Designing a minibinder for a mixed polar and nonpolar site on an ABM domain

A surface that mixes nonpolar side chains, charged groups and exposed backbone poses a chemical problem: a binder that covers it displaces water, and must compensate the polar groups it buries. The site considered here, on a bacterial ABM domain-containing protein, is such a surface. All structures and binding outcomes below are computed, and none is measured.

Target sequence: MHARTSVLELAVFTVKPEARADMPILRMQLRAVIAQFPGLIDYQPFSPMDGDDRFVDIAHWQDLASAQAVAQAFAEGDARFAPYMAAIEELQLMQHFLPG

Starting 65-residue minibinder: MLSERAKELLRIMKRPKDRIDELEERLEKAEEEGDEEAASNARTEIKVAEAFLRMYIRWYEEEVQ

Modelled complex:
């Protein structure tokens, strides 16, 4: 039996003011896109507290290669990510983490 | 005279620039230690930061034409 080391993907970002109301729809679309990539375990979106403007996306991937493949497609401008990327105003953090 | 949007784009460009510098240091250390997984991850995170930097530059150019 081969053990896989899962990888957490954490993104912290702000969105354009005009995109804020669309975020539930944009996140539903993003979920469908990332589900097409191998190795997605879970996706958990978070919205800002009242008086804040930061959004958080958390995804768990089965291994580092899976997490890297989706990040690479995103970085290369895969059209499936274009609506989500266009909504972002400032990416404050995108980072991979190992289990604790 | 720069618009408020152009000024904001210049401000937000600073974060990916700084992130790339941090990640390049992390990549160098990983390569010196022979840690291929850390090096591969650093390269991936650099590509994400570079994609955002390119996007901000494009938006800035469109704004100021």
């Amino acid at each position: 039996m081969h053990a896989r080391t899962s990888v957490l993907e954490l993104a912290v970002f702000t969105v354009k003011p005009e995109a804020r109301a669309d975020m539930p729809i944009l996140r539903m679309q993003l979920r469908a896109v990332i589900a097409q990539f191998p190795g997605l375990i879970d996706y958990q979106p978070f919205s800002p507290m009242d008086g804040d403007d930061r959004f958080v996306d958390i995804a768990h991937w089965q291994d580092l290669a899976s997490a890297q493949a989706v990040a690479q497609a995103f970085a290369e401008g895969d059209a499936r990510f274009a609506p989500y990327m266009a909504a972002i105003e400032e990416l404050q953090l995108m980072q991979h983490f190992l289990p604790g | 005279m720069l618009s408020e949007r152009a000024k904001e784009l210049l401000r937000i460009m600073k974060r990916p620039k700084d992130r790339i510098d941090e990640l390049e240091e992390r990549l160098e250390k990983a390569e010196e230690e022979g840690d291929e997984e850390a090096a591969s991850n650093a390269r991936t995170e650099i590509k994400v930061a570079e994609a955002f930097l390119r996007m901000y530059i494009r938006w800035y150019e469109e704004e100021v034409q």

The binder's first helix lies against the target strand carrying E89, E90, Q92 and Q95. Its second helix meets both that strand and helical target residues, including Q68, F74 and M85. Each design mutates the best design so far, and its mutations are carried forward only if predicted binding improves.

The first design combines E37→V, N41→L and F52→L, and computation places it below the starting binder. Binder F52 rests against target F74, M85, I88 and L91, whereas the smaller leucine reaches only L91. L41 touches target H96 without asparagine's hydrogen bond, and position 37 shifts from target L64 to H2. Any of these changes could contribute.

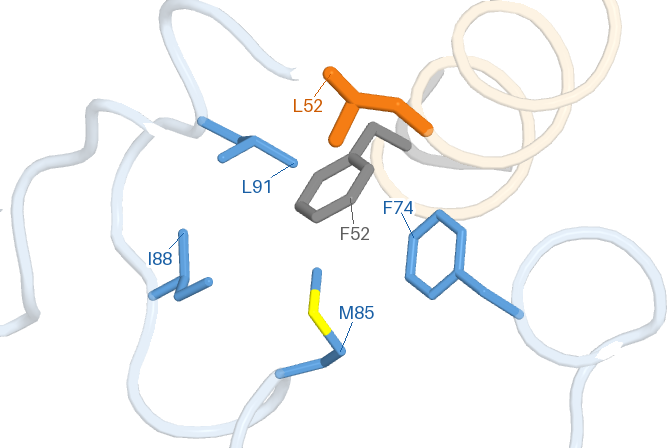
F52→L is shown with target F74, M85, I88 and L91, the old side chain in gray, the new in orange and the target residues in blue. Throughout, dashed lines are the polar contacts of just the one model drawn; the text counts only contacts that most of the models share.

R19→Y, placed in the starting binder, shifts predicted binding unfavorably. Arginine hydrogen-bonds to target Q95, while tyrosine here only leans against it. In this setting the ring seems to offer too little in exchange for the polar contact.

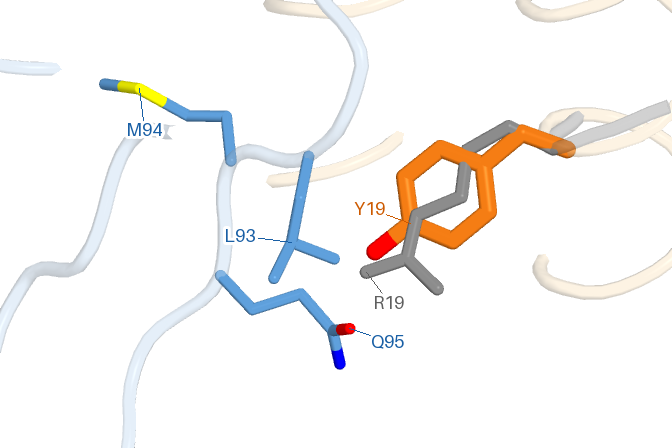
R19→Y is shown beside target L93, M94 and Q95.

With R15→E, predicted binding falls sharply. Binder R15 forms a salt bridge with target E90 and lies against Q92. The mutant cannot be placed reliably on the target, so its contacts are unknown, although repulsion between glutamates is a plausible cause.

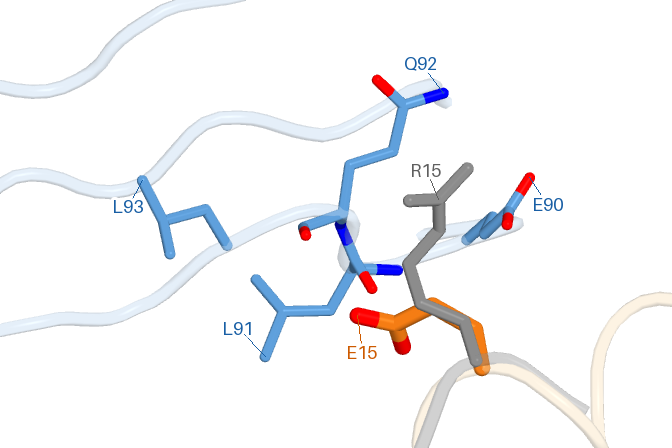
R15→E is laid onto the earlier design's pose, near target E90, L91, Q92 and L93.

According to the prediction, R15→H makes the binder far worse at holding the target. Again no dependable bound arrangement emerges. Histidine is shorter and mostly uncharged, which suggests that arginine's reach and bonding toward target E90 and Q92 matter beyond simply avoiding a negative charge.

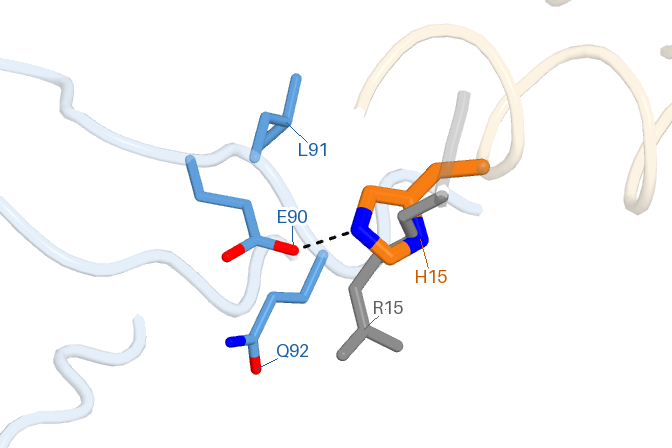
R15→H appears with target E90, L91 and Q92.

R19→M is expected to improve binding. The hydrogen bond to target Q95 gives way to contact with L91, a natural partner for a flexible nonpolar chain. Meanwhile, binder R15 trades its salt bridge for a hydrogen bond to the target Q92 backbone, and binder T44 gains one to target Q68. M19 is carried forward.

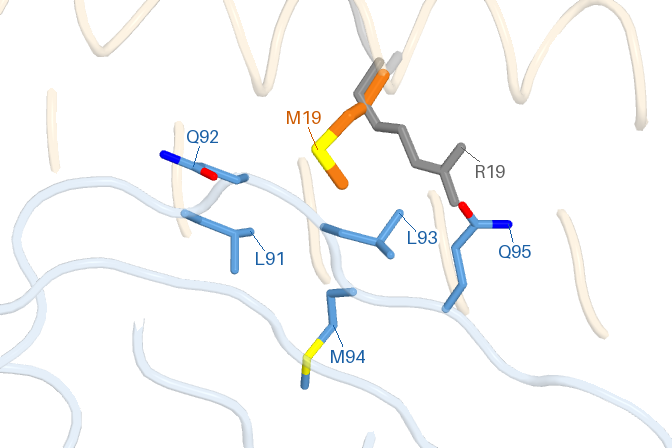
R19→M is shown along target residues L91 to Q95.

Computation places I12→L below the best design so far. Both isomers touch target E89 and E90, but with leucine, binder R11 loses its salt bridge to target E90 and binder M19 leaves target L91. The different branching may unsettle neighboring contacts.

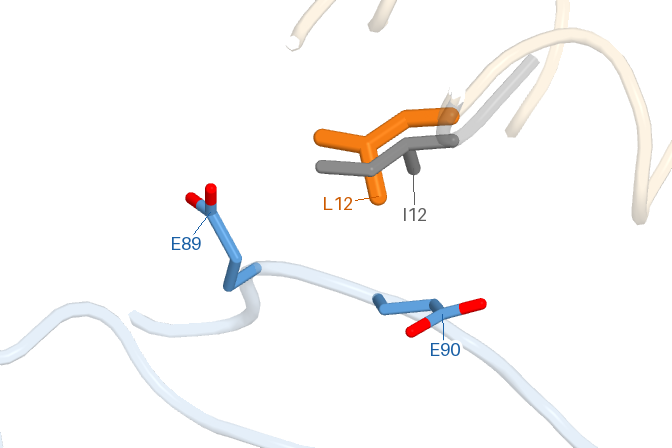
I12→L is shown beside target E89 and E90.

Introducing R5→N shifts modelled binding unfavorably. Binder R5 lies near the like charge of target K16 but also pairs with target E89, whereas asparagine makes no lasting contact. The attraction apparently outweighs the repulsion.

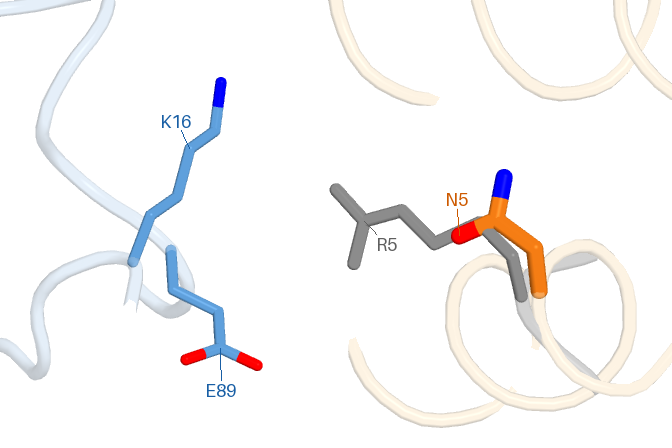
R5→N appears with target K16 and E89.

When R5→H, I12→R and R15→N are made together, predicted binding drops steeply. Binder H5 loses the salt bridge to target E89, and R12 forms one instead. N15 hydrogen-bonds to the target backbone at L91 and Q92, while binder R11 and M19 let go of target E90 and L91, respectively. The result fits the earlier cost of replacing R5 or R15, but isolates neither.

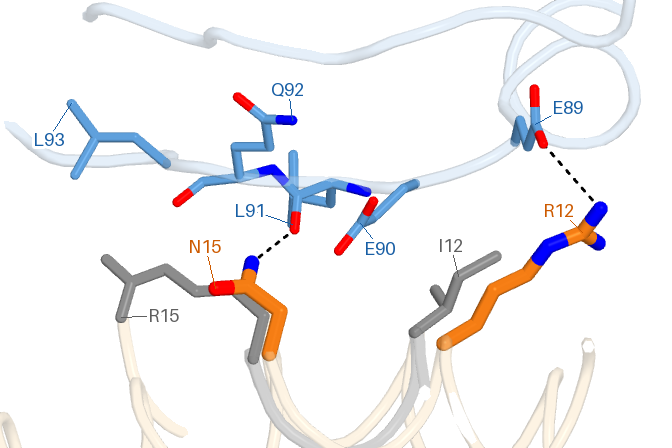
R15→N and I12→R are shown along target residues E89 to L93.

By prediction, R26→D leaves the binder about as good at holding the target as before. Arginine only grazes target Q95 and aspartate has no persistent partner, so little seems to be at stake. R26 is retained.

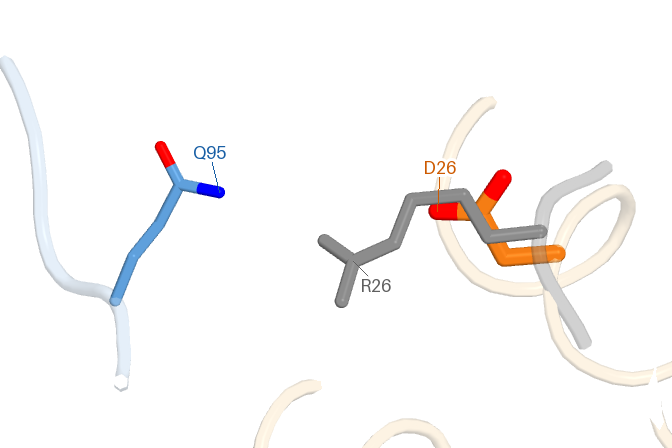
R26→D is shown near target Q95.

Together, R11→K, R15→K and E45→S are expected to weaken binding severely. The lysines keep the positive charge, yet binder K11 loses the salt bridge to target E90, and K15 touches target Q92 without bonding to its backbone. The short S45 gives up glutamate's contact with target Q95 and its hydrogen bond to the H96 backbone. The cost cannot be assigned to any one mutation.

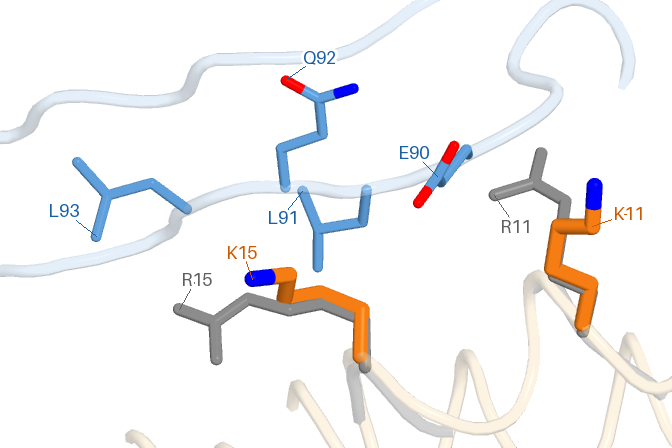
R15→K and R11→K are shown along target residues E90 to L93.

Computation puts S40→L far below the best design so far. Binder S40 hydrogen-bonds to target Q68 through both backbone and side chain. Leucine merely presses against Q68, and binder T44 also loses its bond to that residue. The likely cost is covering an amide while removing its polar partners.

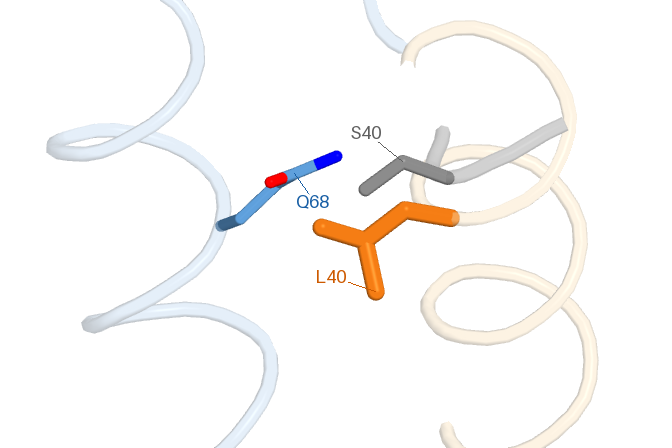
S40→L appears beside target Q68.

W59→R, placed in the best design so far, shifts predicted binding favorably. Tryptophan, near the end of the second helix, rests on target K16. Arginine hydrogen-bonds to the target backbone at M85, A86 and I88 and forms a salt bridge with E89. Its guanidinium group suits this cluster of oxygens, apparently enough to offset the nearby charge of K16. R59 is carried forward.

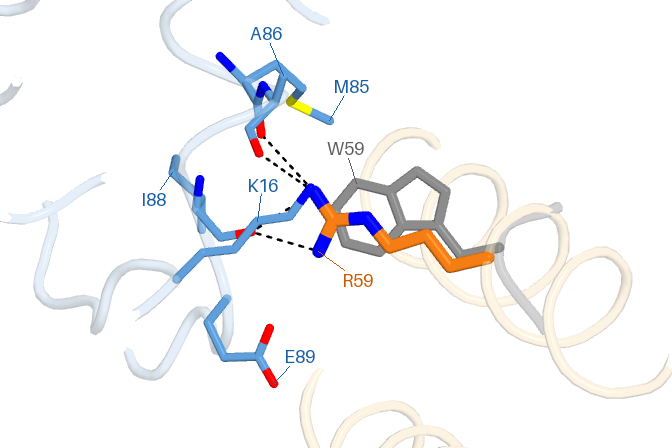
W59→R is shown with target K16, M85, A86, I88 and E89.

If I12→R is made alone, predicted binding goes down. Arginine keeps isoleucine's contact with target E89 and E90 and adds a salt bridge to E89, but binder R59 and R11 lose their bridges to these glutamates. The arginines may be competing for the same partners.

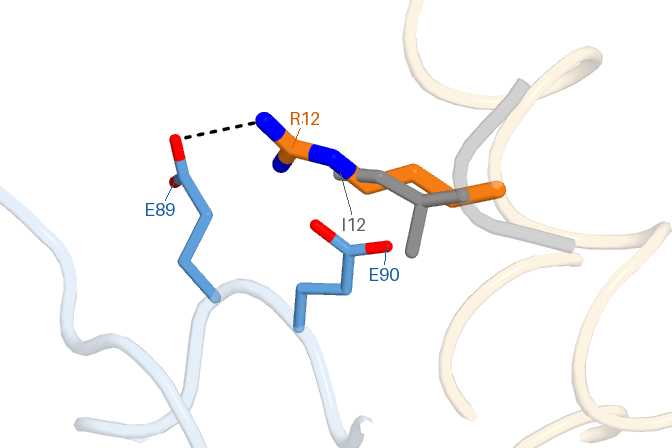
I12→R is shown beside target E89 and E90.

According to the prediction, R59→I loosens the binder's hold. The isoleucine side chain can supply neither the hydrogen bonds to the target backbone nor the charge for target E89, and it finds no stable contact. This supports a polar explanation for arginine's advantage.

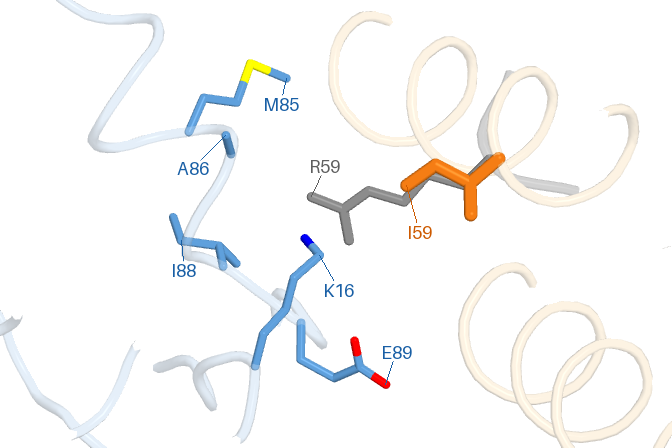
R59→I appears with target K16, M85, A86, I88 and E89.

E37→R, S40→K and R54→L together are expected to weaken binding. Position 37 still touches target L64, but K40 only brushes target Q68, where serine makes hydrogen bonds, and L54 gives up arginine's bond to the target A75 backbone. Either loss could matter, and the design does not separate them.

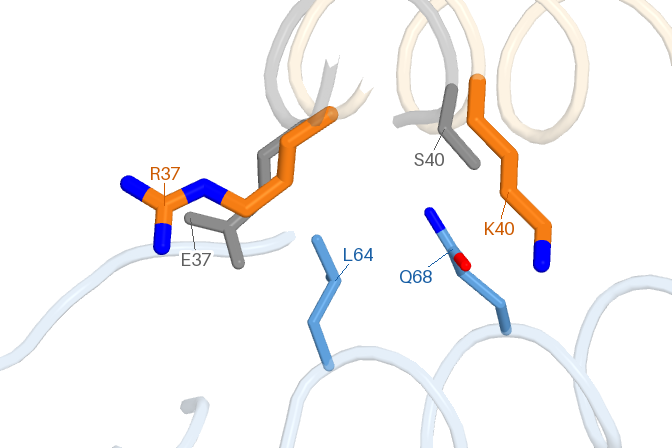
S40→K and E37→R are shown with target L64 and Q68.

Computation places F52→N below the best design so far. The phenyl ring sits among target F74, M85, I88, L91 and M94, of which asparagine reaches only L91. As with leucine earlier, a smaller side chain probably leaves this nonpolar patch poorly filled.

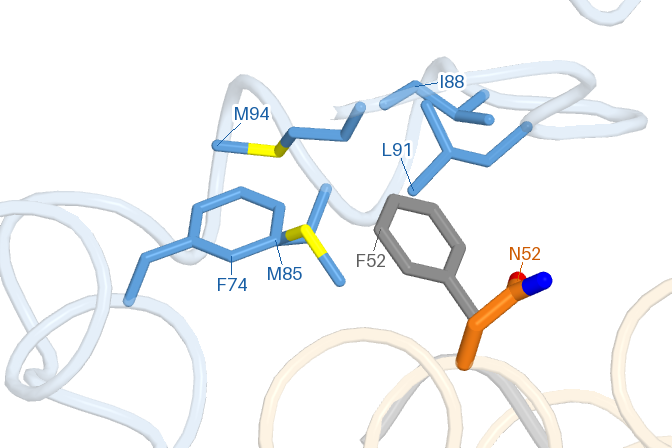
F52→N is shown among target F74, M85, I88, L91 and M94.

The combination of I12→R, P16→M and M19→Y shifts modelled binding favorably. Binder R12 adds salt bridges to target E89 and E90, and binder R15 regains its bridge to E90, leaving target Q92, as R11 loses its own bridge. M16 reaches target L91, where proline has no regular contact. Y19 leaves L91 to lie on target L93 and hydrogen-bond to Q95 and the M94 backbone.

R12 and Y19 each lower predicted binding as single mutations in earlier designs, so context appears to matter. M16 may take over methionine's earlier role at target L91, freeing position 19 to work farther along the strand, but no design tests M16 alone. All three mutations are carried forward.

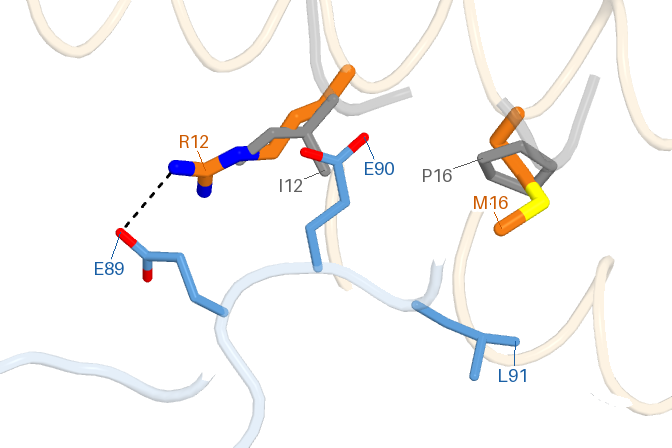
I12→R and P16→M appear with target E89, E90 and L91.

When K17→L, E45→Q and Y56→N are made together, predicted binding falls sharply. Binder position 17 has no regular target contact before or after. Q45 still touches target Q95 but loses the hydrogen bond to the H96 backbone. Binder Y56 lies on target E90 and bonds to the L91 backbone, whereas N56 only skims E89. Losing two anchors on the strand is a plausible cause, although the mutations are not tested separately.

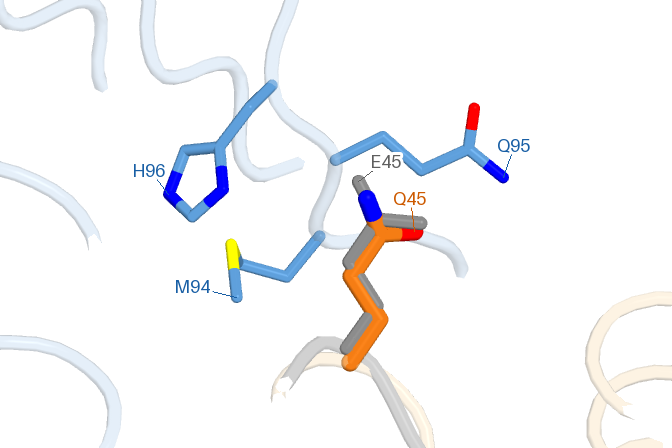
E45→Q is shown beside target M94, Q95 and H96.

The best design overall carries I12→R, P16→M, R19→Y and W59→R relative to the starting binder. It is predicted to bind far better, through a confidently modelled interface.

Final sequence: MLSERAKELLRRMKRMKDYIDELEERLEKAEEEGDEEAASNARTEIKVAEAFLRMYIRRYEEEVQ

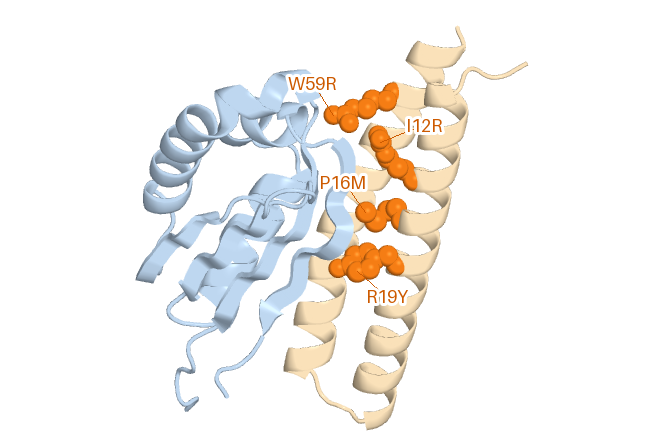
The whole final complex is shown with the target in pale blue, the binder in pale orange and the side chains that differ from the start as orange spheres.

The predictions favor a nonpolar center surrounded by well-matched polar contacts. At the center, a large aromatic side chain at binder position 52 covers target F74, M85, I88 and L91, flanked by binder V48, A51 and M55, which remain untested. Target E89 and E90 are best met by arginines at binder positions 5, 15 and 59, the last also bonding to exposed backbone. Arginine at 12, methionine at 16 and tyrosine at 19 are favored as a set along the strand. A small hydrogen-bonding residue at 40 suits target Q68, and binder E45 and Y56 appear worth keeping for their bonds to the target backbone, though that evidence comes from combined mutations.

The predictions disfavor shrinking F52, replacing R15, putting nonpolar side chains at 40 or 59, and adding an arginine that only displaces others from the target's glutamates.